Substitutions in a nanobody against an Actinomycetes carrier domain-containing protein

The starting design is a 115-residue nanobody that sits against helices and neighbouring loops of a carrier domain-containing protein from Actinomycetes, mainly through CDR2. All structures and binding effects described here are inferred by computation, not observed experimentally.

Target sequence: MTTGSSGTTAAGPELTAAVEKIWRDVLQVAEGEDDATFFELNGESISANRLTSRIEAEFGVRIEVGDLFEEDPDAAGLARMVADRLGDPSRV

Starting nanobody: QLQLVESGGGLVQAGGSMRLSCAASRNVRNAVMGWHRQAPGKQRELVAKILLDFTLYADSVKGRFTISRDNTKNTVYLQMNSLKVEDTAVYYCAANESATGTFYWGQGTQVTVSS

Modelled complex:
């Protein structure tokens, strides 16, 4: 069993691509902005709610809006946040 | 609605191998699919889960069990190697299609490991 306290959960290429698609759709990412973070892409409460709602609907994991603001991830970072929550054994 | 049907269970000697299958009644590509088990007198526990290329295993089965899926057949598998008597349980297929915690469960298939 993998837990968030014992290690890093890597998001594989398929999961990462799925999260990146949602990321680009919600934040309207322009070509050449691959490394931009949520706030660098002018993320705010409306887009945060869209992201977390889409993530929950697609992957069955809950990411709080506050977590997004605190982490300020890029797309790959969001994919890692998703993988971490998928690894939480308390979610059946 | 989603129906899940397990197959492949039975009796096996310790050290042996067995593969369980779970056929889903429709496409479940983006669902978290998993295997749980319940031994007599114990609570149901997670064995393994899969979403896309992400997999997770209970510590008690790591290195011995492998979860996989074939999206063209809407089927999830559990390959169980190096079986132990402690693996004896009813094994259930599960699917979670939303963050609201909507779960679908199969009927279960008995796996019995004899010494």
């Amino acid at each position: 069993m993998t837990t968030g306290s014992s290690g890093t959960t890597a998001a594989g290429p398929e999961l990462t691509a799925a999260v990146e698609k949602i990321w680009r759709d919600v934040l309207q990412v322009a070509e050449g902005e691959d490394d931009a973070t949520f706030f660098e892409l002018n993320g705010e409460s409306i887009s945060a709610n869209r992201l977390t709602s889409r993530i929950e609907a697609e992957f069955g994991v809950r990411i709080e809006v506050g977590d997004l603001f605190e982490e300020d991830p890029d797309a790959a970072g969001l994919a890692r946040m998703v993988a971490d929550r998928l690894g939480d054994p308390s979610r059946v | 609605q989603l129906q899940l049907v397990e197959s492949g269970g039975g009796l096996v000697q310790a050290g042996g191998s067995m593969r369980l299958s779970c056929a889903a009644s429709r496409n479940v590509r983006n669902a978290v699919m998993g295997w749980h088990r319940q031994a007599p007198g114990k609570q149901r526990e997670l064995v393994a889960k899969i979403l896309l290329d992400f997999t997770l295993y209970a510590d008690s089965v790591k290195g011995r069990f492998t979860i996989s899926r074939d999206n063209t057949k809407n089927t999830v598998y559990l390959q169980m190697n190096s079986l132990k008597v402690e693996d004896t349980a009813v094994y259930y297929c599960a699917a979670n299609e939303s963050a609201t915690g909507t779960f679908y469960w199969g009927q279960g298939t008995q796996v019995t490991v004899s010494s």

Numbering is sequential along each chain, not by an antibody scheme. In CDR2, L51, L52 and F54 cover a hydrophobic patch that includes target L15, F59, A83 and L86, while K49 and D53 hydrogen-bond to the target backbone. N30 in CDR1 hydrogen-bonds to target E58, and framework H36 and CDR3 F103 rest on target V92. Each step alters the best nanobody so far, called the baseline, and is compared with it.

Step 1 is A31S+N96W+F103W. A31 has no steady partner, N96 grazes target V92, and F103 rests on it. The variant comes out ahead in the prediction and becomes the baseline. W96 lies against target F59 and G60 and hydrogen-bonds to the target A57 backbone, W103 stays on target V92, and S31 remains free. N30 loses its hydrogen bond. The added reach of W96 plausibly helps, although no substitution is isolated.

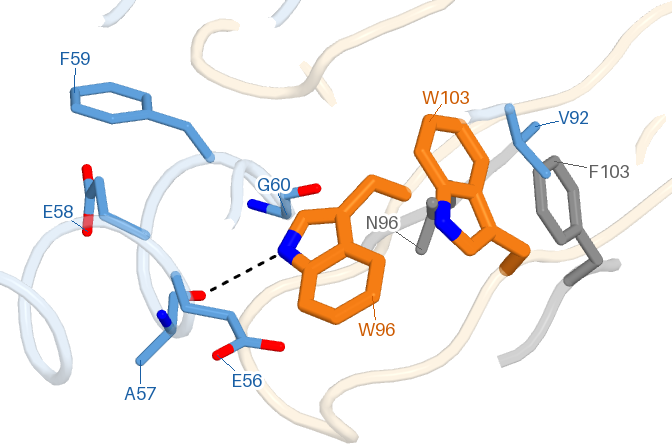
N96W+F103W near target A57, F59, G60 and V92, with old side chains gray, new ones orange and target residues blue. Only one of the repeated predictions is pictured each time, with dashes for its possible hydrogen bonds; the description keeps to bonds found in a majority of the models.

Step 2, W103Y, exchanges the ring resting on target V92. Predicted affinity is about the same, and W103 stays. Tyrosine keeps that contact, suggesting that either aromatic ring can serve here.

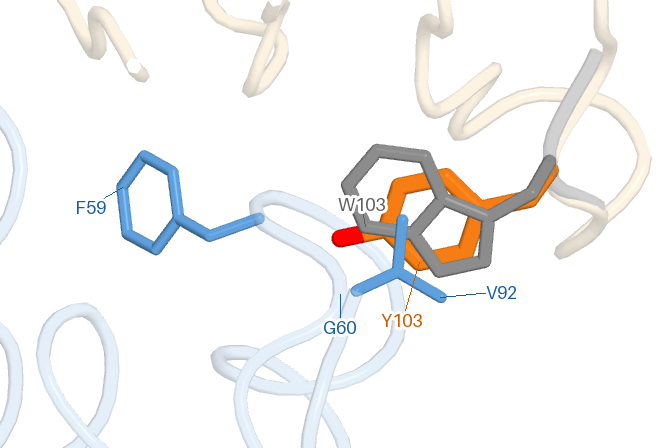
W103Y with target F59, G60 and V92.

Step 3 is L56N+W96Y+W103F, where L56 touches target G87, W96 engages target A57, F59 and G60, and W103 meets target V92. The modelled interaction gets weaker, so the baseline stands. The pose shifts, Y96 moves to target V92, and N56 only brushes target G87. Losing the W96 contacts is a likely contributor.

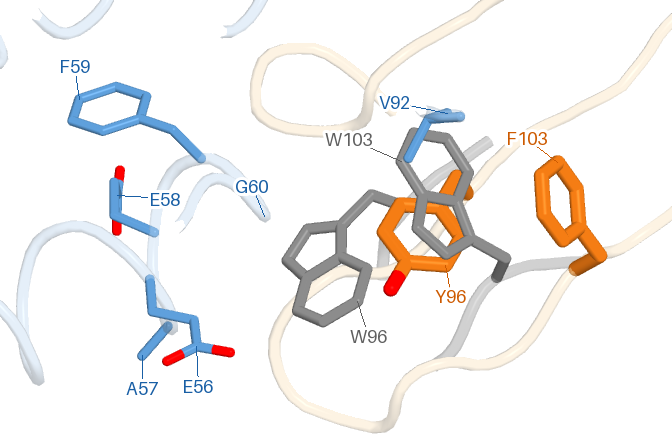
W96Y+W103F with target A57, F59, G60 and V92.

Step 4 makes D53N. The aspartate lies against target G12, P13 and E14 and hydrogen-bonds to the backbone of target E14 and L15, despite the glutamate's nearby negative charge. The result is a large predicted loss, and D53 is retained. No reliable pose emerges. Backbone NH groups exposed at the start of a helix suit a carboxylate, which may outweigh the charge repulsion and explain why a neutral amide is a poor replacement.

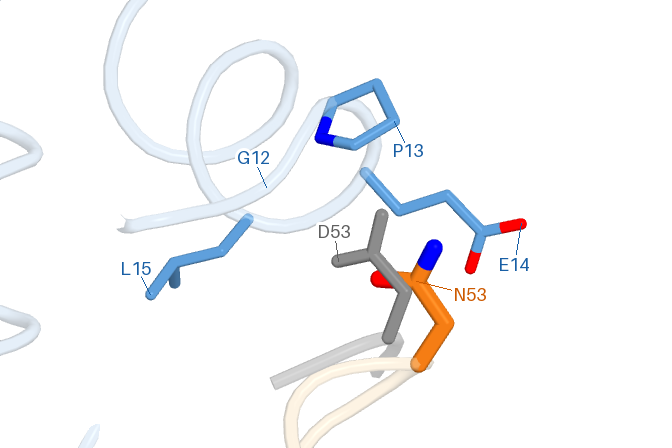
D53N with target G12, P13, E14 and L15.

Step 5 combines N30M+D53Y+L56Q. N30 skims target E58 and F59, D53 holds the start of the helix, and L56 touches target G87. This variant is expected to be a much weaker binder and is dropped. It cannot be placed with confidence, in keeping with the earlier removal of D53, though the other substitutions may contribute.

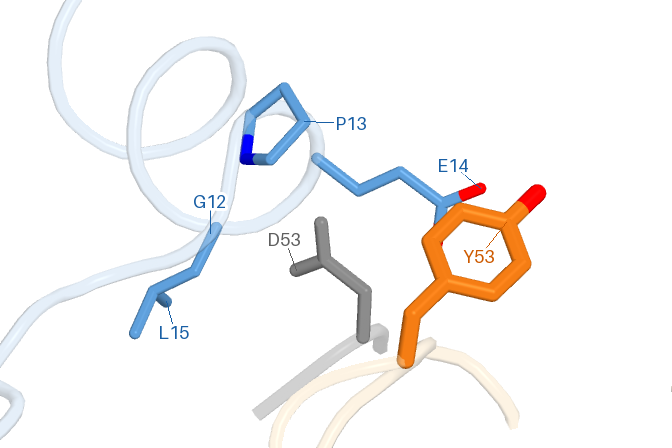
D53Y, laid onto the earlier design's pose, with target G12, P13, E14 and L15.

Step 6, L52F, enlarges a side chain lying against target E14 and L15. Predicted affinity is higher, and F52 joins the baseline. The ring keeps those partners and also reaches target A18 and F59, while binder V32 gains a backbone-to-backbone hydrogen bond with target F59. Phenylalanine probably fills the hydrophobic surface between the helices more completely.

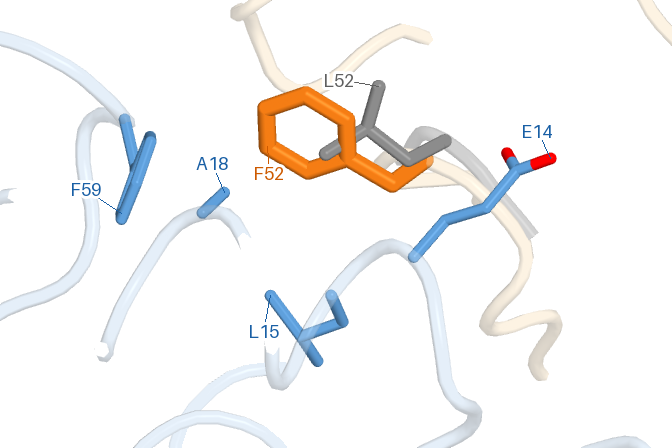
L52F with target E14, L15, A18 and F59.

Step 7, F54Y, adds a hydroxyl to a ring touching target T3, L15, A83 and L86. It comes out far behind in the prediction and is set aside. Y54 keeps the hydrophobic partners and trades target T3 for T9. Elsewhere, V32 loses its hold on target F59 and L86, while K49 and W103 find new partners. The ring's own contacts do not explain so large a loss.

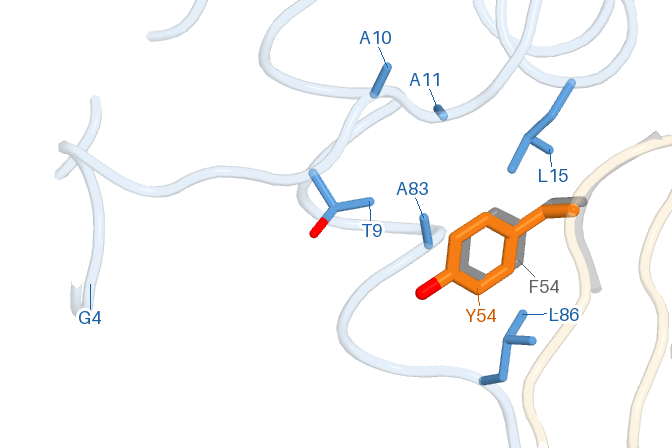
F54Y with target T9, L15, A83 and L86.

Step 8 is S31Y+D53N+L56R. S31 grazes target E58 and F59, D53 bonds to the target E14 and L15 backbone, and L56 meets target G87. The modelled interaction gets much weaker, leaving the baseline unchanged. There is no dependable pose, and D53N could account for that, as it has the same effect alone.

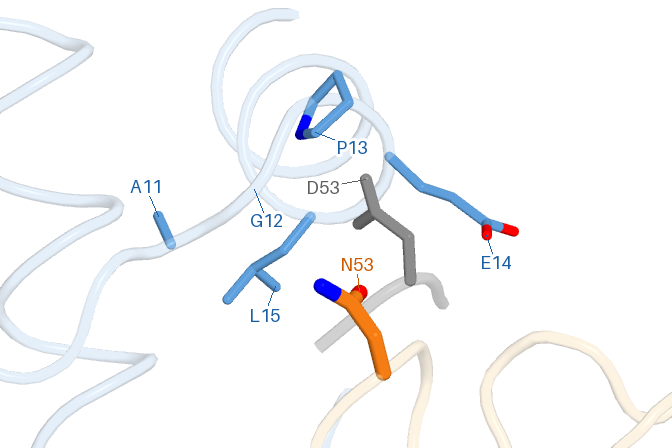
D53N with target A11, G12, P13, E14 and L15.

Step 9, F52M, puts a flexible chain in place of the ring spanning target E14, L15, A18 and F59. Predicted affinity is far lower, and F52 stays. Methionine reaches target E14 and A18 but not L15 or F59, and binder V32 loses its backbone hydrogen bond. The site appears to need the breadth of a ring as well as hydrophobicity.

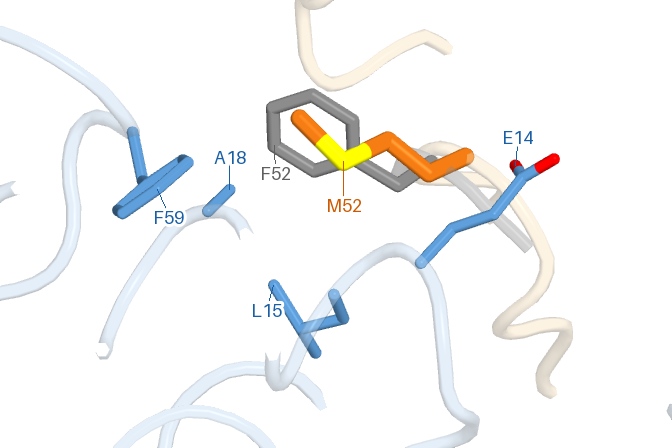
F52M with target E14, L15, A18 and F59.

Step 10 makes L56Y at the contact with target G87. The prediction is essentially level, so the baseline holds. Tyrosine rests on the same glycine, and its extra bulk seems to add little here.

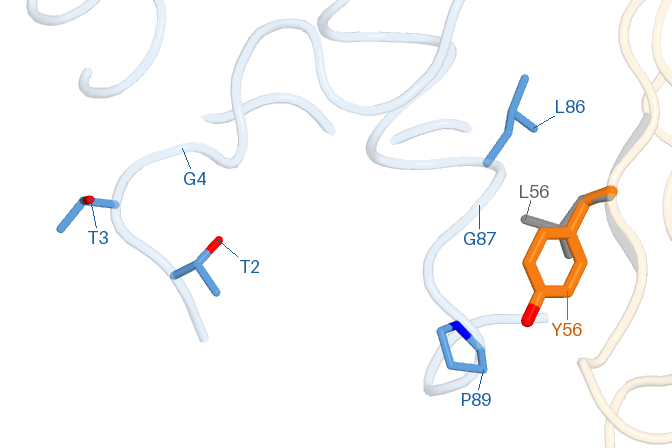
L56Y with target L86, G87 and P89.

Step 11, D53W+W96F+W103R, alters the residues that respectively meet the target's helix start, its A57, F59 and G60 patch, and its V92. A large predicted loss follows, and none is kept. No pose is trustworthy. Removing both the carboxylate and the hydrogen-bonding indole at 96 is a plausible cause, but the effects cannot be separated.

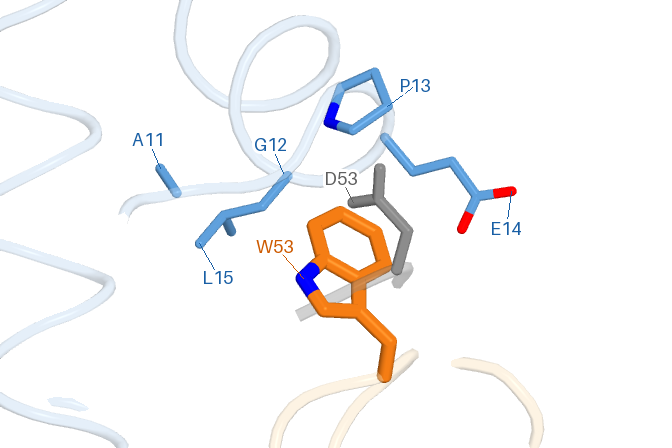
D53W with target G12, P13, E14 and L15.

Step 12 is S31M+T55Q+L56Q. S31 lightly touches target E58 and F59, T55 skims target T3 and G4, and L56 lies on target G87. The variant falls far behind in the prediction and is discarded. Its placement is uncertain, so contacts offer no explanation, though a polar amide at 56 may cover the target less well.

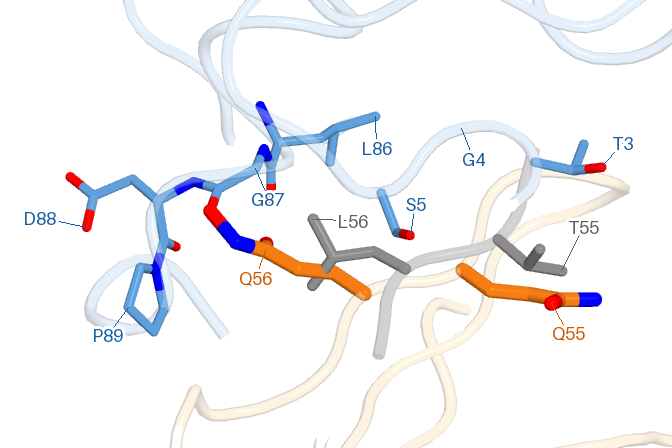
T55Q+L56Q with target T3, G4, L86 and G87.

Step 13 tries N30G+V32I+D53Y. N30 brushes target E58 and F59, V32 bonds to the target F59 backbone and touches target L86, and D53 caps the helix. A much weaker binder is expected, and the baseline remains. As with every other replacement of D53, no convincing pose is found, which leaves the effects of G30 and I32 unknown.

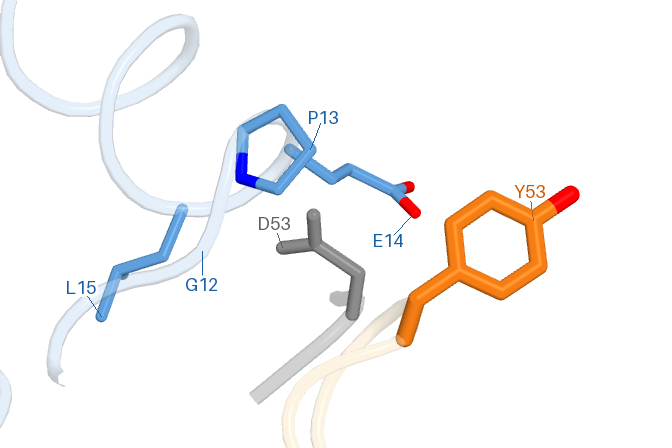
D53Y with target G12, P13, E14 and L15.

Step 14 is T55K+L56N+Y57Q. T55 and Y57 graze the target's N-terminal residues, and L56 sits on target G87. Predicted affinity is lower, so the set is dropped. None of the new side chains holds a steady contact, and the pose shifts, bringing binder H36 and L46 against the target's C-terminal stretch. Losing the nonpolar contact at 56 may let this edge slide.

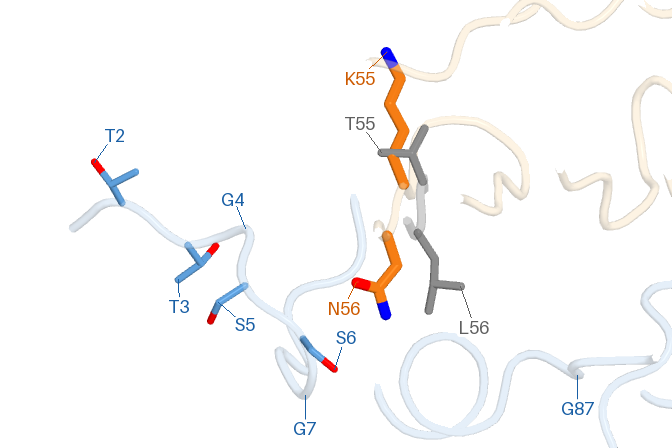
T55K+L56N with target T2, T3, G4 and G87.

Step 15, V32A, trims the residue that touches target L86 and bonds to the target F59 backbone. The modelled interaction gets stronger, and A32 is carried forward. Alanine only skims those residues, so the contacts do not explain the gain; relief of crowding is one possibility.

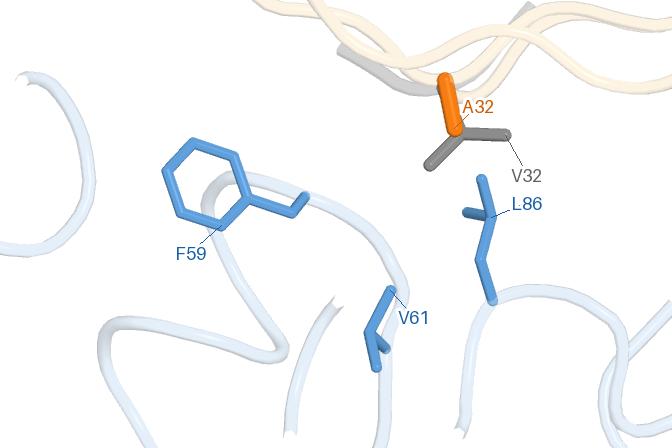
V32A with target F59, V61 and L86.

Step 16 is L51W+F52Y+W103D. L51 covers target L15, F59 and L86, F52 spans target E14, L15, A18 and F59, and W103 meets target V92. The predicted loss is large, and the baseline is kept. The model settles on no reliable pose. Extra bulk at 51, a hydroxyl at 52 or a charge at 103 could each disturb hydrophobic packing.

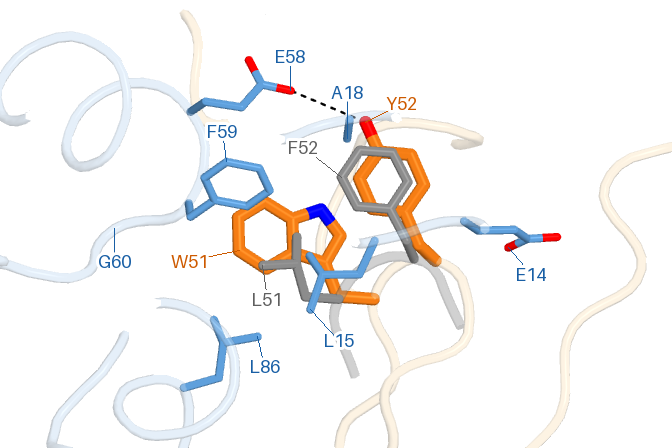
L51W+F52Y with target L15, A18, F59 and L86.

Step 17 is F54Y+L56Y+G101R. F54 now touches target T9, A11, L15, A83 and L86, L56 meets target L86 and G87, and G101 has no steady partner. The combination gives a predicted gain and becomes the baseline. Y54 keeps all but target T9, Y56 lies on target S6 and G87, and R101 reaches target A57. Binder S31 and A32 gain hydrogen bonds to the backbone of target E58 and F59, respectively. Since F54Y alone is a large predicted loss and L56Y alone is neutral, the gain may depend on R101, the A32 background or the pairing of the tyrosines.

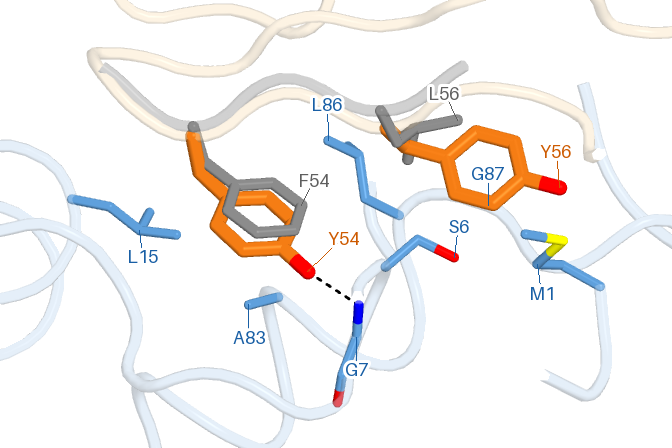
F54Y+L56Y with target S6, L15, A83, L86 and G87.

The best design overall carries A31S+V32A+L52F+F54Y+L56Y+N96W+G101R+F103W, and its predicted affinity is far higher than that of the start.

Final nanobody: QLQLVESGGGLVQAGGSMRLSCAASRNVRNSAMGWHRQAPGKQRELVAKILFDYTYYADSVKGRFTISRDNTKNTVYLQMNSLKVEDTAVYYCAAWESATRTWYWGQGTQVTVSS

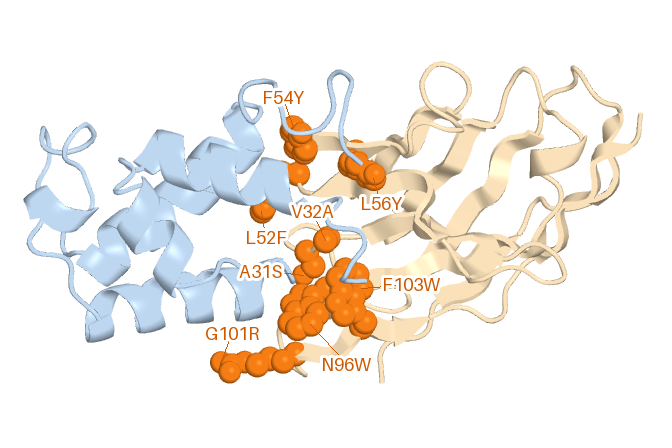
The whole final complex, with the target pale blue, the binder pale orange and side chains that differ from the start as orange spheres.

Against this target, the predictions favor an interface carried by CDR2: aspartate at binder position 53 for the backbone of target E14 and L15, phenylalanine at 52 reaching target A18 and F59, and L51 with an aromatic ring at 54 over target L15 and L86. They also favor a small side chain at 32, leucine or tyrosine at 56 against target G87, and an aromatic ring at 103 against target V92. Tryptophan at 96 and arginine at 101 extend the interface around target A57, though their support comes only from combined substitutions. The predictions disfavor replacing D53, even with asparagine, and exchanging the ring at 52 for methionine. Asparagine, glutamine and arginine at 56 appear only in combinations that fall behind, and tyrosine at 54 is favored only together with other changes.